# Side-chain substitutions in a minibinder against a LacI family regulator

The target was a LacI family DNA-binding transcriptional regulator from Rhodobacterales.

Target sequence: MTGIRALADSLNISIGTVSRALNNKPGVNEETRARVLEMALRTGYVANAAGRNLRKGMTQTIGLMMGTGHGATAGGDNFFMAVTDAMQKAMQTEGVDLVLLPCHSEMDPLDFLRRTLTRGTIDGIILTATKVQDPRIALLRDARMPFMTLGRSATPGDYLWMDLDFESAAGQAVAHLAELGHRRIAVGIPAGDANLSQLYRHGWKRAMTELGLPTGDDLIFAENGSEEGGALVAAQVVKAADRPTAMLMCSEPMISGFYGGLINNGLRPGPDISVIGFRQSPLLRHLAPPISCFDINLDQLGQRMAHAILTLVYEPSAPDPQPEIMPISFIVTASVQPPAKSAAT

Starting minibinder sequence: STFERLMEVAREVARQPDLTPQQIQLLVIAARLIFDRIDTPDSFEAIIAVASRVLQEDPRNFDASAVLADAMEKNGQRSMAAFVRQIADRARR

The two are predicted to dock like this:
Amino acid sequence: MTGIRALADSLNISIGTVSRALNNKPGVNEETRARVLEMALRTGYVANAAGRNLRKGMTQTIGLMMGTGHGATAGGDNFFMAVTDAMQKAMQTEGVDLVLLPCHSEMDPLDFLRRTLTRGTIDGIILTATKVQDPRIALLRDARMPFMTLGRSATPGDYLWMDLDFESAAGQAVAHLAELGHRRIAVGIPAGDANLSQLYRHGWKRAMTELGLPTGDDLIFAENGSEEGGALVAAQVVKAADRPTAMLMCSEPMISGFYGGLINNGLRPGPDISVIGFRQSPLLRHLAPPISCFDINLDQLGQRMAHAILTLVYEPSAPDPQPEIMPISFIVTASVQPPAKSAAT
Amino acid sequence: STFERLMEVAREVARQPDLTPQQIQLLVIAARLIFDRIDTPDSFEAIIAVASRVLQEDPRNFDASAVLADAMEKNGQRSMAAFVRQIADRARR
């Protein structure tokens, strides 16, 4: 190919220097390497090597699709690490690798998936951060690509998913608080179109309604899923004319910010405003009082997800794996107390 | 600078609908060099975009995963950086 000679000539350097720069070999200063790379990328340099883009049958690879924006990391930091660690261990025993498919915020998620399907590098796909209506699900079903979701969706169709029990968690929390005499029980959710937020709010609203308790919009707080978002919810609660006496939150960073926001405004989590979280997390173990929440086995979740997707992809003669909701166990602490008398009047 | 011009062309090439295997390798090398020489929020976002595109084409590219995680860490995304490194390290074996 005449590409490398043309690069060398246009840059007035030796072919050897160009070759070392393009192959990331030592012996080229960084300025020269940058000049070579810029010219090669700009001119569409093609090496004299036969490239094969063909993919043979199965690749023994499962892809996990995730966004790369700041919002994509808004959840608890150890959740995805714990679940994927368990998945990778279980998949490894079957000779299958889990790889990340990062979708940059500038990329259309559907175009991303279409290109992934065309490349043939993945035997199956795991979706996260499912939306109430999630067009990724329809696309993967139409393409007959094996997939599952972590998180439910209202998107039509029969597809594999696993989820946490957001509805039952919210319902159990409301029921417990109502038994203690709470009436104005608020719910705090991450803003946006994530389906988990809708499930959590639905569970809260159903339980409040069944118990004859208020369900007005002044009890629903939506902010970003960060510590700053939780602090903003606390500020809104502090300023409320008819202040809720309890708060349910499903986001661990928001819980942390909510605690801090209450304390910074002279209110005590528990005695002044009862707080119930969702998942027990090392991130929250330093809260005082400890947060009332639900025990969820993330190792088991990852193992079950791995077994389900591996069966779906590699065992087509086996019965199809069924969607599951992980069981939860409520843990009550001093973050929950009877309502404060002054807030009731 | 030469490094800023490299960053601009790498970002542009990463957006093309089709990439050759050679372009994918050049983008990986470019991403690392940009990371080493430009220390701005824009450069970290450019590296994230470029490395993400490489992983779309070559999900087992460890060098792309490493520079993605490094850029995410500098971009204030420490949890995602740790997650990217965890997956890449296990898949490498």
């Amino acid at each position: 190919m005449t590409g490398i000679r043309a690069l060398a000539d246009s840059l007035n350097i030796s072919i050897g220097t160009v070759s070392r720069a393009l192959n990331n070999k030592p012996g080229v200063n960084e300025e020269t390497r940058a000049r070579v790379l810029e010219m090669a990328l700009r001119t569409g340099y093609v090496a004299n090597a036969a490239g094969r883009n063909l993919r043979k049958g199965m690749t023994q690879t499962i892809g996990l699709m995730m966004g790369t924006g700041h919002g994509a990391t808004a959840g608890g930091d150890n959740f995805f690490m714990a679940v994927t660690d368990a998945m990778q261990k279980a998949m490894q025993t079957e000779g299958v690798d889990l790889v990340l498919l990062p979708c940059h915020s500038e990329m259309d998620p559907l175009d991303f998936l279409r290109r992934t399907l065309t490349r043939g590098t993945i035997d199956g796909i795991i979706l996260t951060a499912t939306k109430v209506q999630d067009p990724r699900i329809a696309l993967l079903r139409d393409a007959r690509m094996p997939f599952m979701t972590l998180g439910r969706s209202a998107t039509p169709g029969d597809y594999l998913w696993m989820d946490l029990d957001f509805e039952s968690a919210a319902g159990q929390a409301v029921a417990h608080l109502a038994e203690l005499g709470h009436r104005r029980i608020a719910v705090g959710i991450p803003a946006g179109d994530a389906n988990l937020s809708q499930l959590y709010r639905h569970g809260w609203k159903r339980a409040m309604t069944e118990l004859g308790l208020p369900t007005g919009d002044d009890l629903i707080f939506a902010e970003n899923g960060s510590e700053e978002g939780g602090a903003l919810v606390a500020a809104q609660v502090v300023k409320a004319a008819d202040r809720p006496t309890a708060m349910l939150m499903c986001s661990e960073p928001m819980i942390s910010g909510f605690y801090g926001g209450l304390i910074n405004n002279g209110l005590r989590p528990g005695p002044d405003i009862s707080v119930i979280g969702f998942r027990q997390s090392p991130l929250l173990r330093h809260l005082a009082p400890p947060i009332s929440c639900f025990d969820i086995n993330l190792d088991q979740l990852g193992q079950r997800m791995a077994h389900a997707i591996l069966t779906l992809v590699y065992e087509p003669s086996a019965p199809d794996p069924q969607p599951e909701i992980m069981p939860i166990s409520f843990i009550v602490t001093a973050s929950v107390q009877p309502p404060a008398k002054s807030a009731a009047t | 600078s030469t490094f800023e011009r490299l960053m601009e062309v790498a970002r542009e090439v990463a957006r093309q609908p089709d990439l050759t295997p050679q372009q994918i390798q050049l983008l990986v090398i470019a991403a690392r060099l940009i990371f080493d020489r430009i220390d701005t929020p824009d450069s970290f976002e450019a590296i994230i975009a470029v490395a993400s595109r490489v992983l779309q084409e070559d999900p087992r590219n460890f060098d792309a995963s490493a520079v993605l995680a490094d850029a995410m860490e500098k971009n204030g995304q420490r949890s995602m950086a740790a997650f990217v490194r965890q997956i890449a390290d296990r898949a490498r074996r």

All structures and binding effects described here were computed, and none was measured experimentally.

## Round 1: R5K/P59Y

In the binder's first helix, Arg5 formed a salt bridge with target Glu38, while the loop residue Pro59 lay against target Val99, Leu101 and Thr121. Variant R5K/P59Y was predicted to be a compromised binder and was discarded. It could not be placed reliably on the target. Replacing a compact, rigid proline with tyrosine may have disturbed the loop, although the lysine could also have contributed.

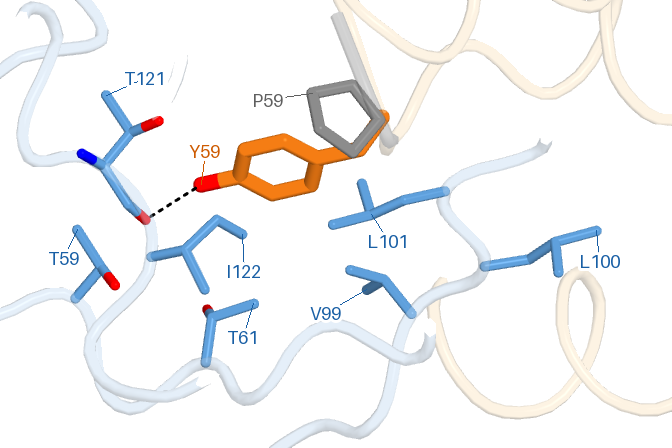
P59Y near target Val99, Leu101 and Thr121, with the old side chain in gray, the new one in orange and target residues in blue. In every panel, a dashed line is a polar contact in that particular model; a bond that most other predictions lack is treated as absent in the text.

## Round 2: I29Q/I87V

Ile29 in binder helix 2 touched target Asn24 and Leu37. Ile87 in helix 5 contacted target Val99 and Leu100, and its backbone hydrogen-bonded to target Gln88. In the I29Q/I87V variant, predicted recognition of the target improved, and both substitutions were carried forward. Each new residue kept its predecessor's partners, and Gln29 added a hydrogen bond to the backbone of target Leu22. That bond or the smaller valine may have outweighed two polar contacts lost elsewhere.

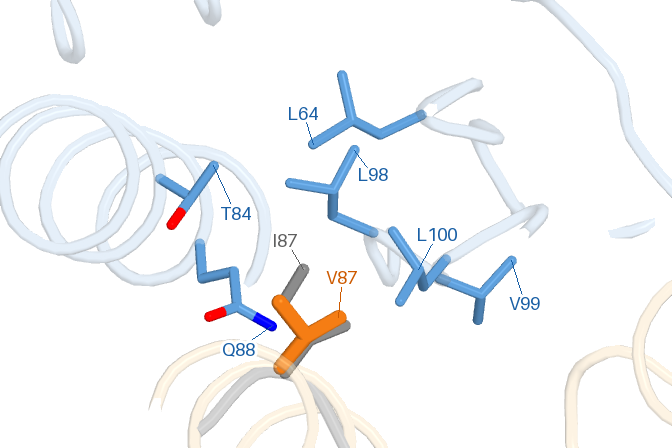
I87V beside target Gln88, Val99 and Leu100.

## Round 3: L27Y/V87I

Leu27 in binder helix 2 rested on target Leu41, and Val87 on target Val99 and Leu100. Where L27Y/V87I was made, computed affinity slipped, and the pair was dropped. Both residues retained their partners, so the contacts did not explain the decline. A preference for valine at position 87 would fit this round and the previous one, but neither isolated it.

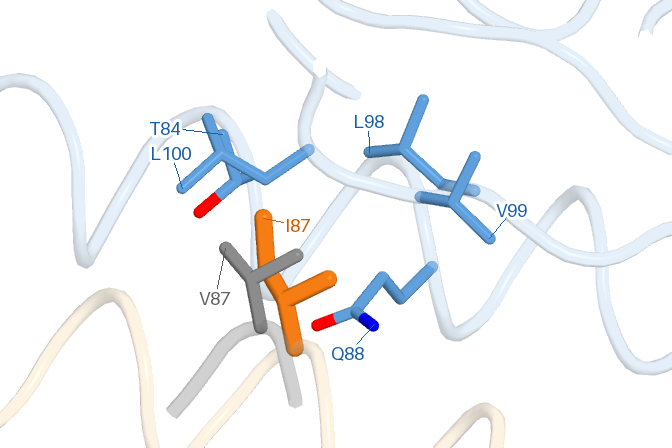
V87I beside target Gln88, Val99 and Leu100.

## Round 4: A91L

Ala91, late in binder helix 5, only grazed target Gln88 and the strand from Asp97 to Val99. A91L was predicted to be beneficial for binding and joined the best design so far. Leucine lay against target Asp97 and Val99, probably burying surface that alanine was too short to cover.

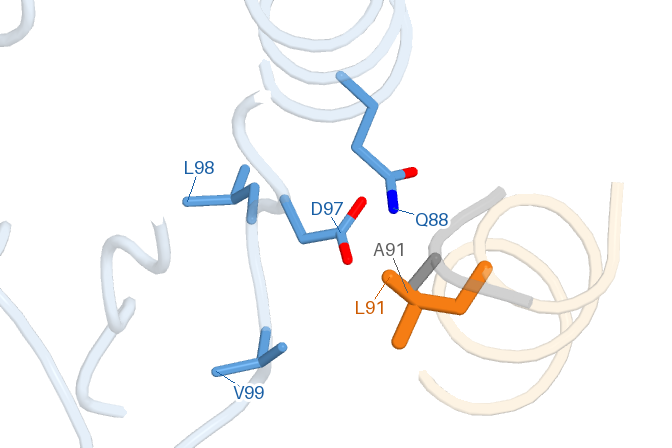
A91L with target Gln88, Asp97, Leu98 and Val99.

## Round 5: D18Q/E57T

The binder's loop residue Asp18 formed a salt bridge with target Arg52, and Glu57 in helix 3 paired with both target Arg52 and Arg119. Variant D18Q/E57T behaved as a poorer binder in the predictions and was rejected. Gln18 merely brushed target Thr118, while Thr57 still touched target Arg119 but had no charge to offer it. This basic patch appeared to favor acidic partners, though the two losses could not be separated.

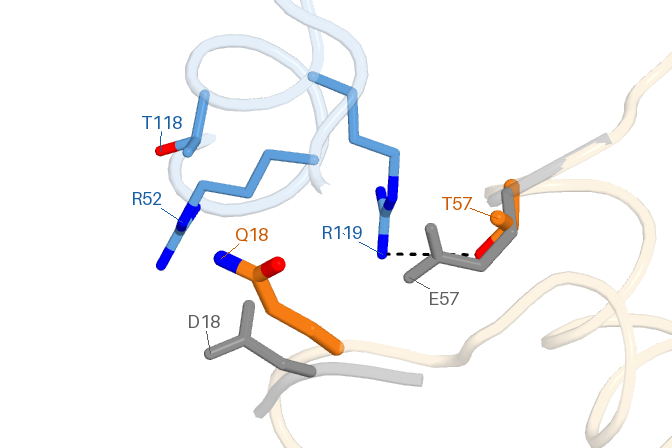
D18Q and E57T with target Arg52, Thr118 and Arg119.

## Round 6: E45S/R60L

Glu45 in binder helix 3 hydrogen-bonded to target His104. The loop residue Arg60 hydrogen-bonded to target Thr61 and formed a salt bridge with target Asp97. In the E45S/R60L variant, modelled recognition was poorer than in the best design so far, which was retained. Serine scarcely reached the histidine, and leucine made only nonpolar contact with target Asp97 and Val99. Contacts gained elsewhere apparently did not compensate for the lost polar bonds.

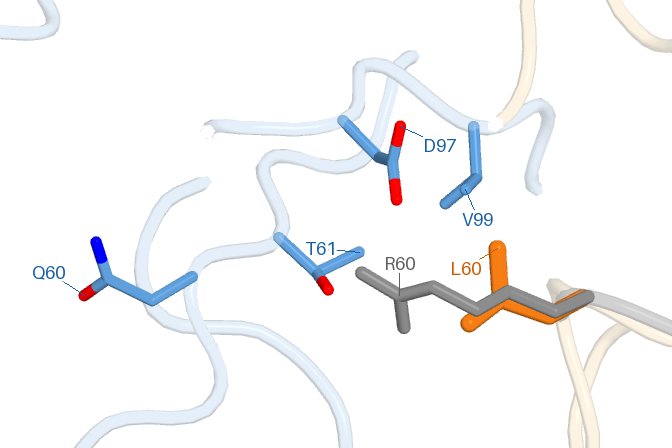
R60L with target Thr61, Asp97 and Val99.

## Round 7: A10V

Ala10 in binder helix 1 made marginal contact with target Leu41. With A10V, predicted affinity was essentially preserved, and alanine was kept. Valine engaged the target no more closely, and two salt bridges that appeared elsewhere brought no evident benefit.

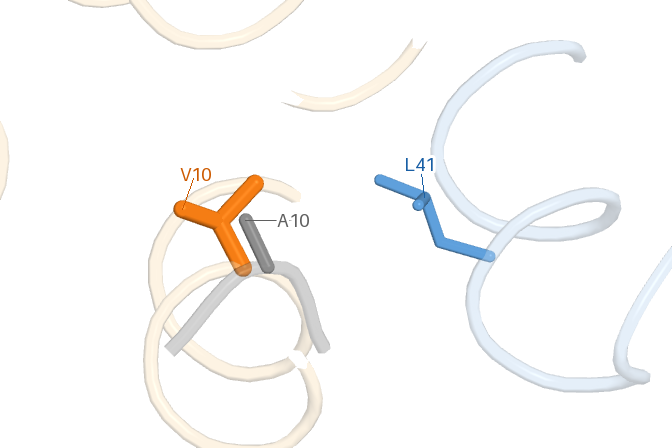
A10V near target Leu41.

## Round 8: V87K

Binder Val87 now sat against target Gln88 and Leu100, with its backbone still bonded to the former. V87K was predicted to be severely detrimental to binding and was discarded. No dependable bound arrangement emerged. A long, charged lysine was presumably hard to bury in a largely nonpolar site that had accepted valine and isoleucine.

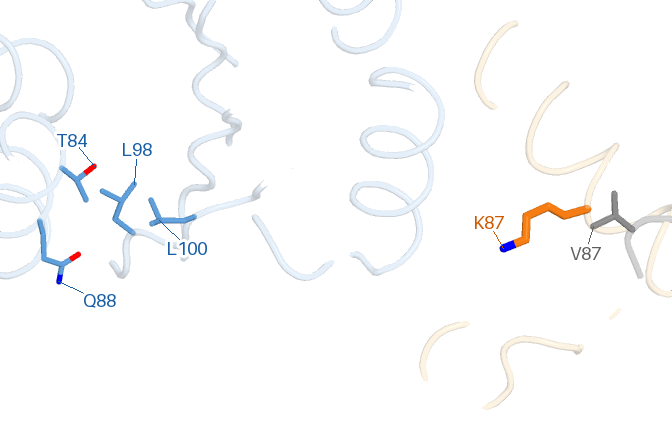
V87K with target Thr84, Gln88, Leu98 and Leu100.

## Round 9: A30G

Ala30 in binder helix 2 lay just within reach of target Leu37 and Leu41. Variant A30G was computed to be roughly equivalent to the best design so far and was not adopted. Glycine kept only a faint contact with target Leu37, suggesting that the methyl group had contributed little.

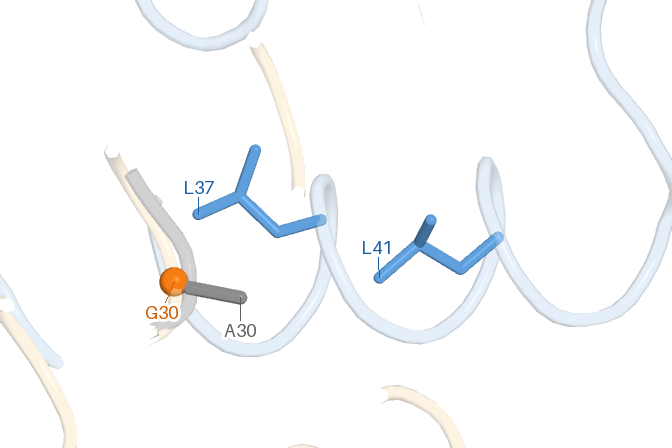
A30G near target Leu37 and Leu41.

## Round 10: S79P

Ser79, at the beginning of binder helix 5, touched target Gly76. In the S79P variant, predicted recognition was about equal to that of the best design so far, and serine remained. Proline preserved the contact and was probably tolerated because a helix's first turn does not need the backbone hydrogen-bond donor that proline lacks.

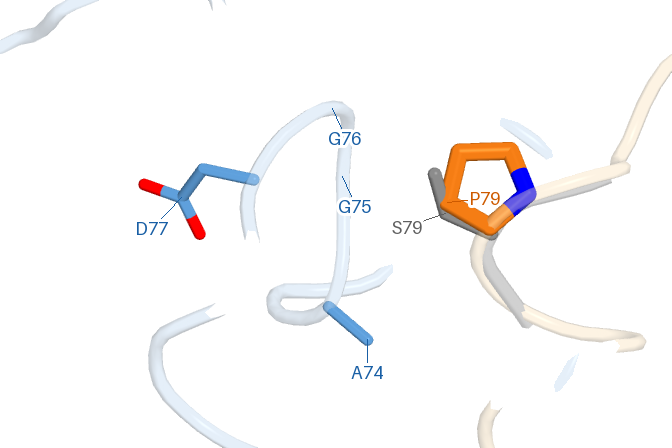
S79P beside the target loop from Ala74 to Asp77.

## Round 11: D18F/R60Q

Binder Asp18 paired with target Arg52, and binder Arg60 with target Asp97 and Thr61. Where D18F/R60Q was made, modelled affinity fell sharply, and the pair was rejected. Phenylalanine found no stable partner, and glutamine hardly reached target Asp97. Binder Glu45, Ile48 and Leu91 also lost contacts. Together with rounds 5 and 6, this suggested that the loop charges mattered, although neither was changed alone.

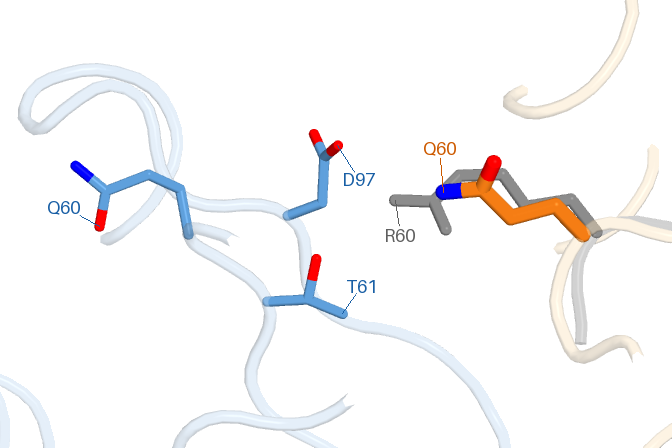
R60Q with target Gln60, Thr61 and Asp97.

## Round 12: Q86M

Gln86 in binder helix 5 touched target Met81 and hydrogen-bonded to its backbone. Q86M was predicted to benefit binding and was carried forward. Methionine gave up the hydrogen bond but spread across target Met81, Thr84 and Asp85. A flexible, nonpolar chain seemed to suit this helical surface better than an amide, though a new bond from binder Gln22 to the backbone of target Ala47 may have helped.

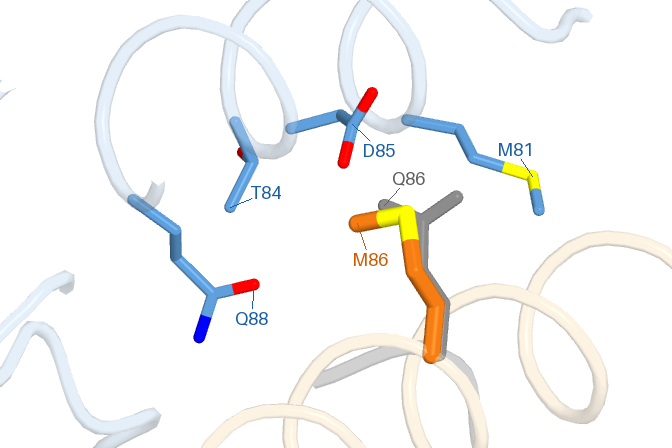
Q86M with target Met81, Thr84, Asp85 and Gln88.

## Round 13: A49E

Ala49 in binder helix 3 rested against target His104. Variant A49E behaved in the predictions much like the best design so far and was not retained. Glutamate kept the contact without adding a polar bond, so the site apparently had room for the charge but little use for it.

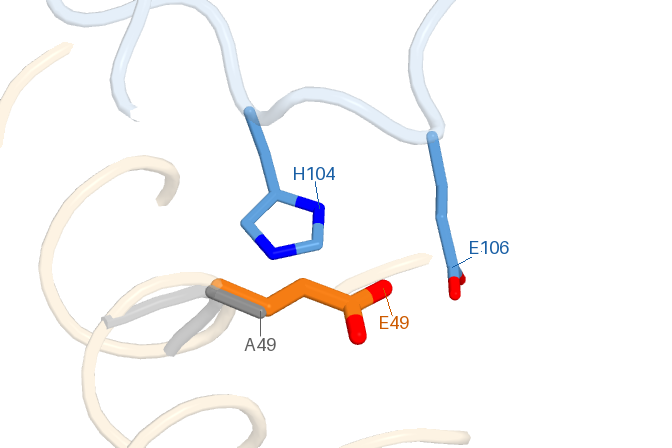
A49E near target His104 and Glu106.

## Round 14: Q23N/M72F

Gln23 in binder helix 2 had no consistent target partner, whereas Met72 in helix 4 touched target Thr68. In the Q23N/M72F variant, predicted recognition improved, and both substitutions were kept. Asn23 lightly brushed target Leu41, and Phe72 remained on target Thr68. The rigid ring may have fitted more snugly, but the contacts changed too little to credit either substitution.

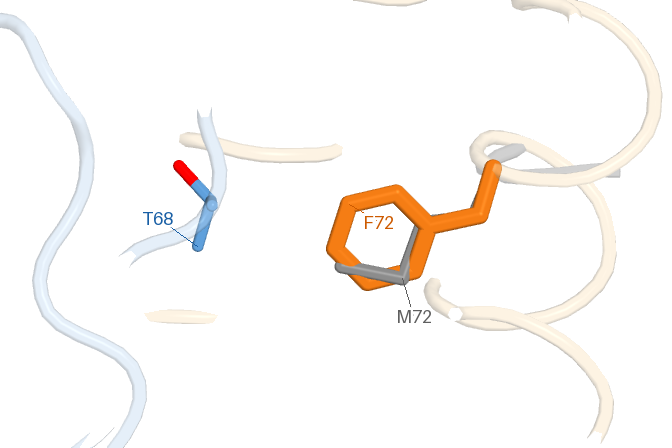
M72F beside target Thr68.

## Round 15: E45R/L91I

Binder Glu45 hydrogen-bonded to target His104, and binder Leu91 covered target Asp97 and Val99. With E45R/L91I, computed affinity dropped steeply, and the variant was discarded. Arginine made no lasting target contact, isoleucine retained only target Val99, and binder Ile48 also lost touch with target His104. Both the charge reversal and the side chain's branching closer to the backbone were plausible causes.

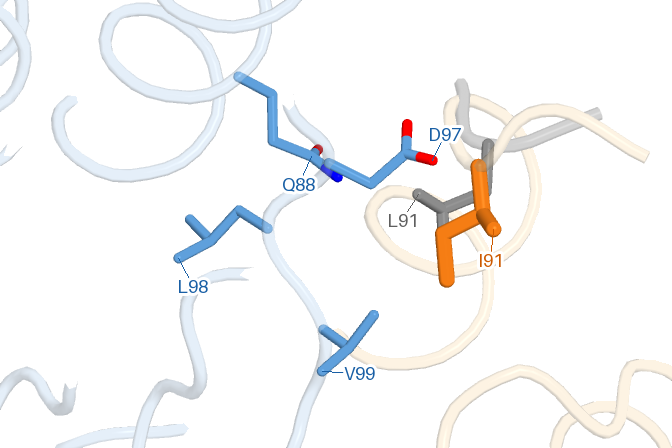
L91I with target Gln88, Asp97, Leu98 and Val99.

## Round 16: M86S

Binder Met86 spanned target Met81, Thr84 and Asp85. M86S was predicted to be detrimental to binding, so methionine stayed. Serine only skimmed target Asp85 and Gln88. Given the result with glutamine, the position appeared to need both length and nonpolar character.

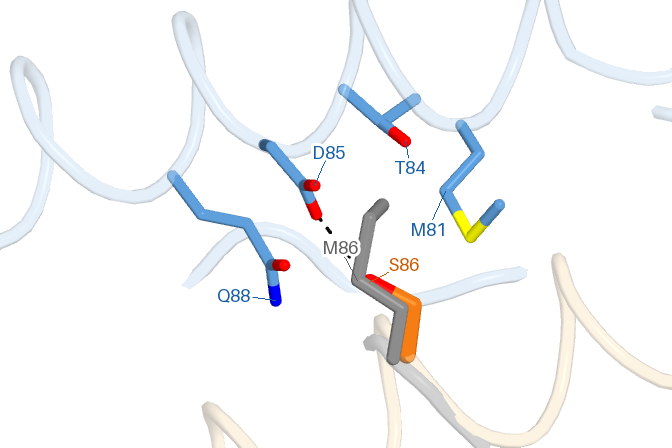
M86S with target Met81, Thr84, Asp85 and Gln88.

## Round 17: R37K/A49P

Arg37 in binder helix 2 formed a salt bridge with target Glu30, and binder Ala49 touched target His104. Variant R37K/A49P was predicted to be a weaker binder and was rejected. Both contacts survived, but several hydrogen bonds disappeared, including that between binder Glu45 and target His104. Proline may have distorted helix 3 where glutamate had been tolerated, although an effect of the lysine could not be excluded.

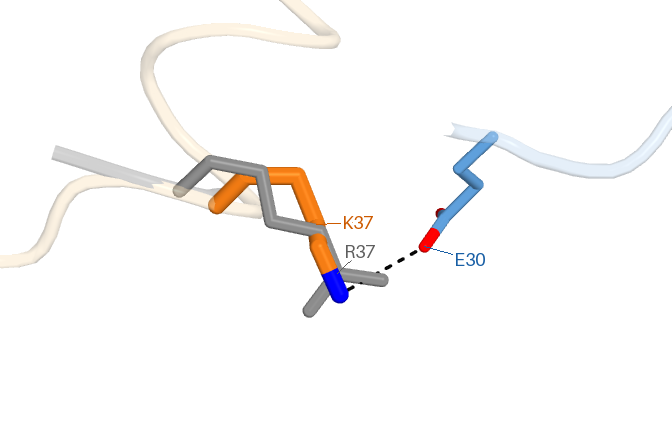
R37K beside target Glu30.

## The final design

The best design overall, reached in round 14, carried Q23N/I29Q/M72F/Q86M/I87V/A91L. It was predicted to bind far better than the starting design, with a confidently modelled interface.

Final sequence: STFERLMEVAREVARQPDLTPQNIQLLVQAARLIFDRIDTPDSFEAIIAVASRVLQEDPRNFDASAVLADAFEKNGQRSMAAFVRMVADRLRR

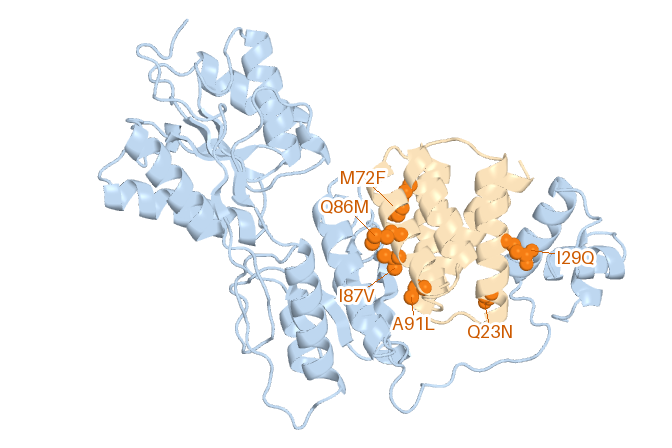
The final complex, with the target in pale blue, the binder in pale orange and side chains that differ from the start as orange spheres.

## What the predictions favored

The clearest preferences lay in binder helix 5, where single substitutions supported nonpolar side chains of suitable size. The predictions favored methionine at position 86 across target Met81, Thr84 and Asp85, and leucine at 91 against target Asp97 and Val99. At 87, beside target Leu100, they favored a compact hydrophobic residue such as valine.

Evidence from paired substitutions was less certain. It favored acids at binder positions 18 and 57 near target Arg52 and Arg119, although only the Glu57 bridge to target Arg119 persisted in the final model. It also supported Arg60 opposite target Asp97, Glu45 at target His104, Gln29 at the backbone of target Leu22 and Phe72 on target Thr68. Binder Leu6, Val9, Val13, Leu26 and Leu27 supplied a further nonpolar face around target Leu37 and Leu41, though none was varied alone.

The predictions argued against lysine at 87, a short polar residue at 86 and, more tentatively, removing paired charges, putting tyrosine at 59 or placing proline at 49. The substitutions tried alone at binder positions 10, 30, 49 and 79 made little predicted difference.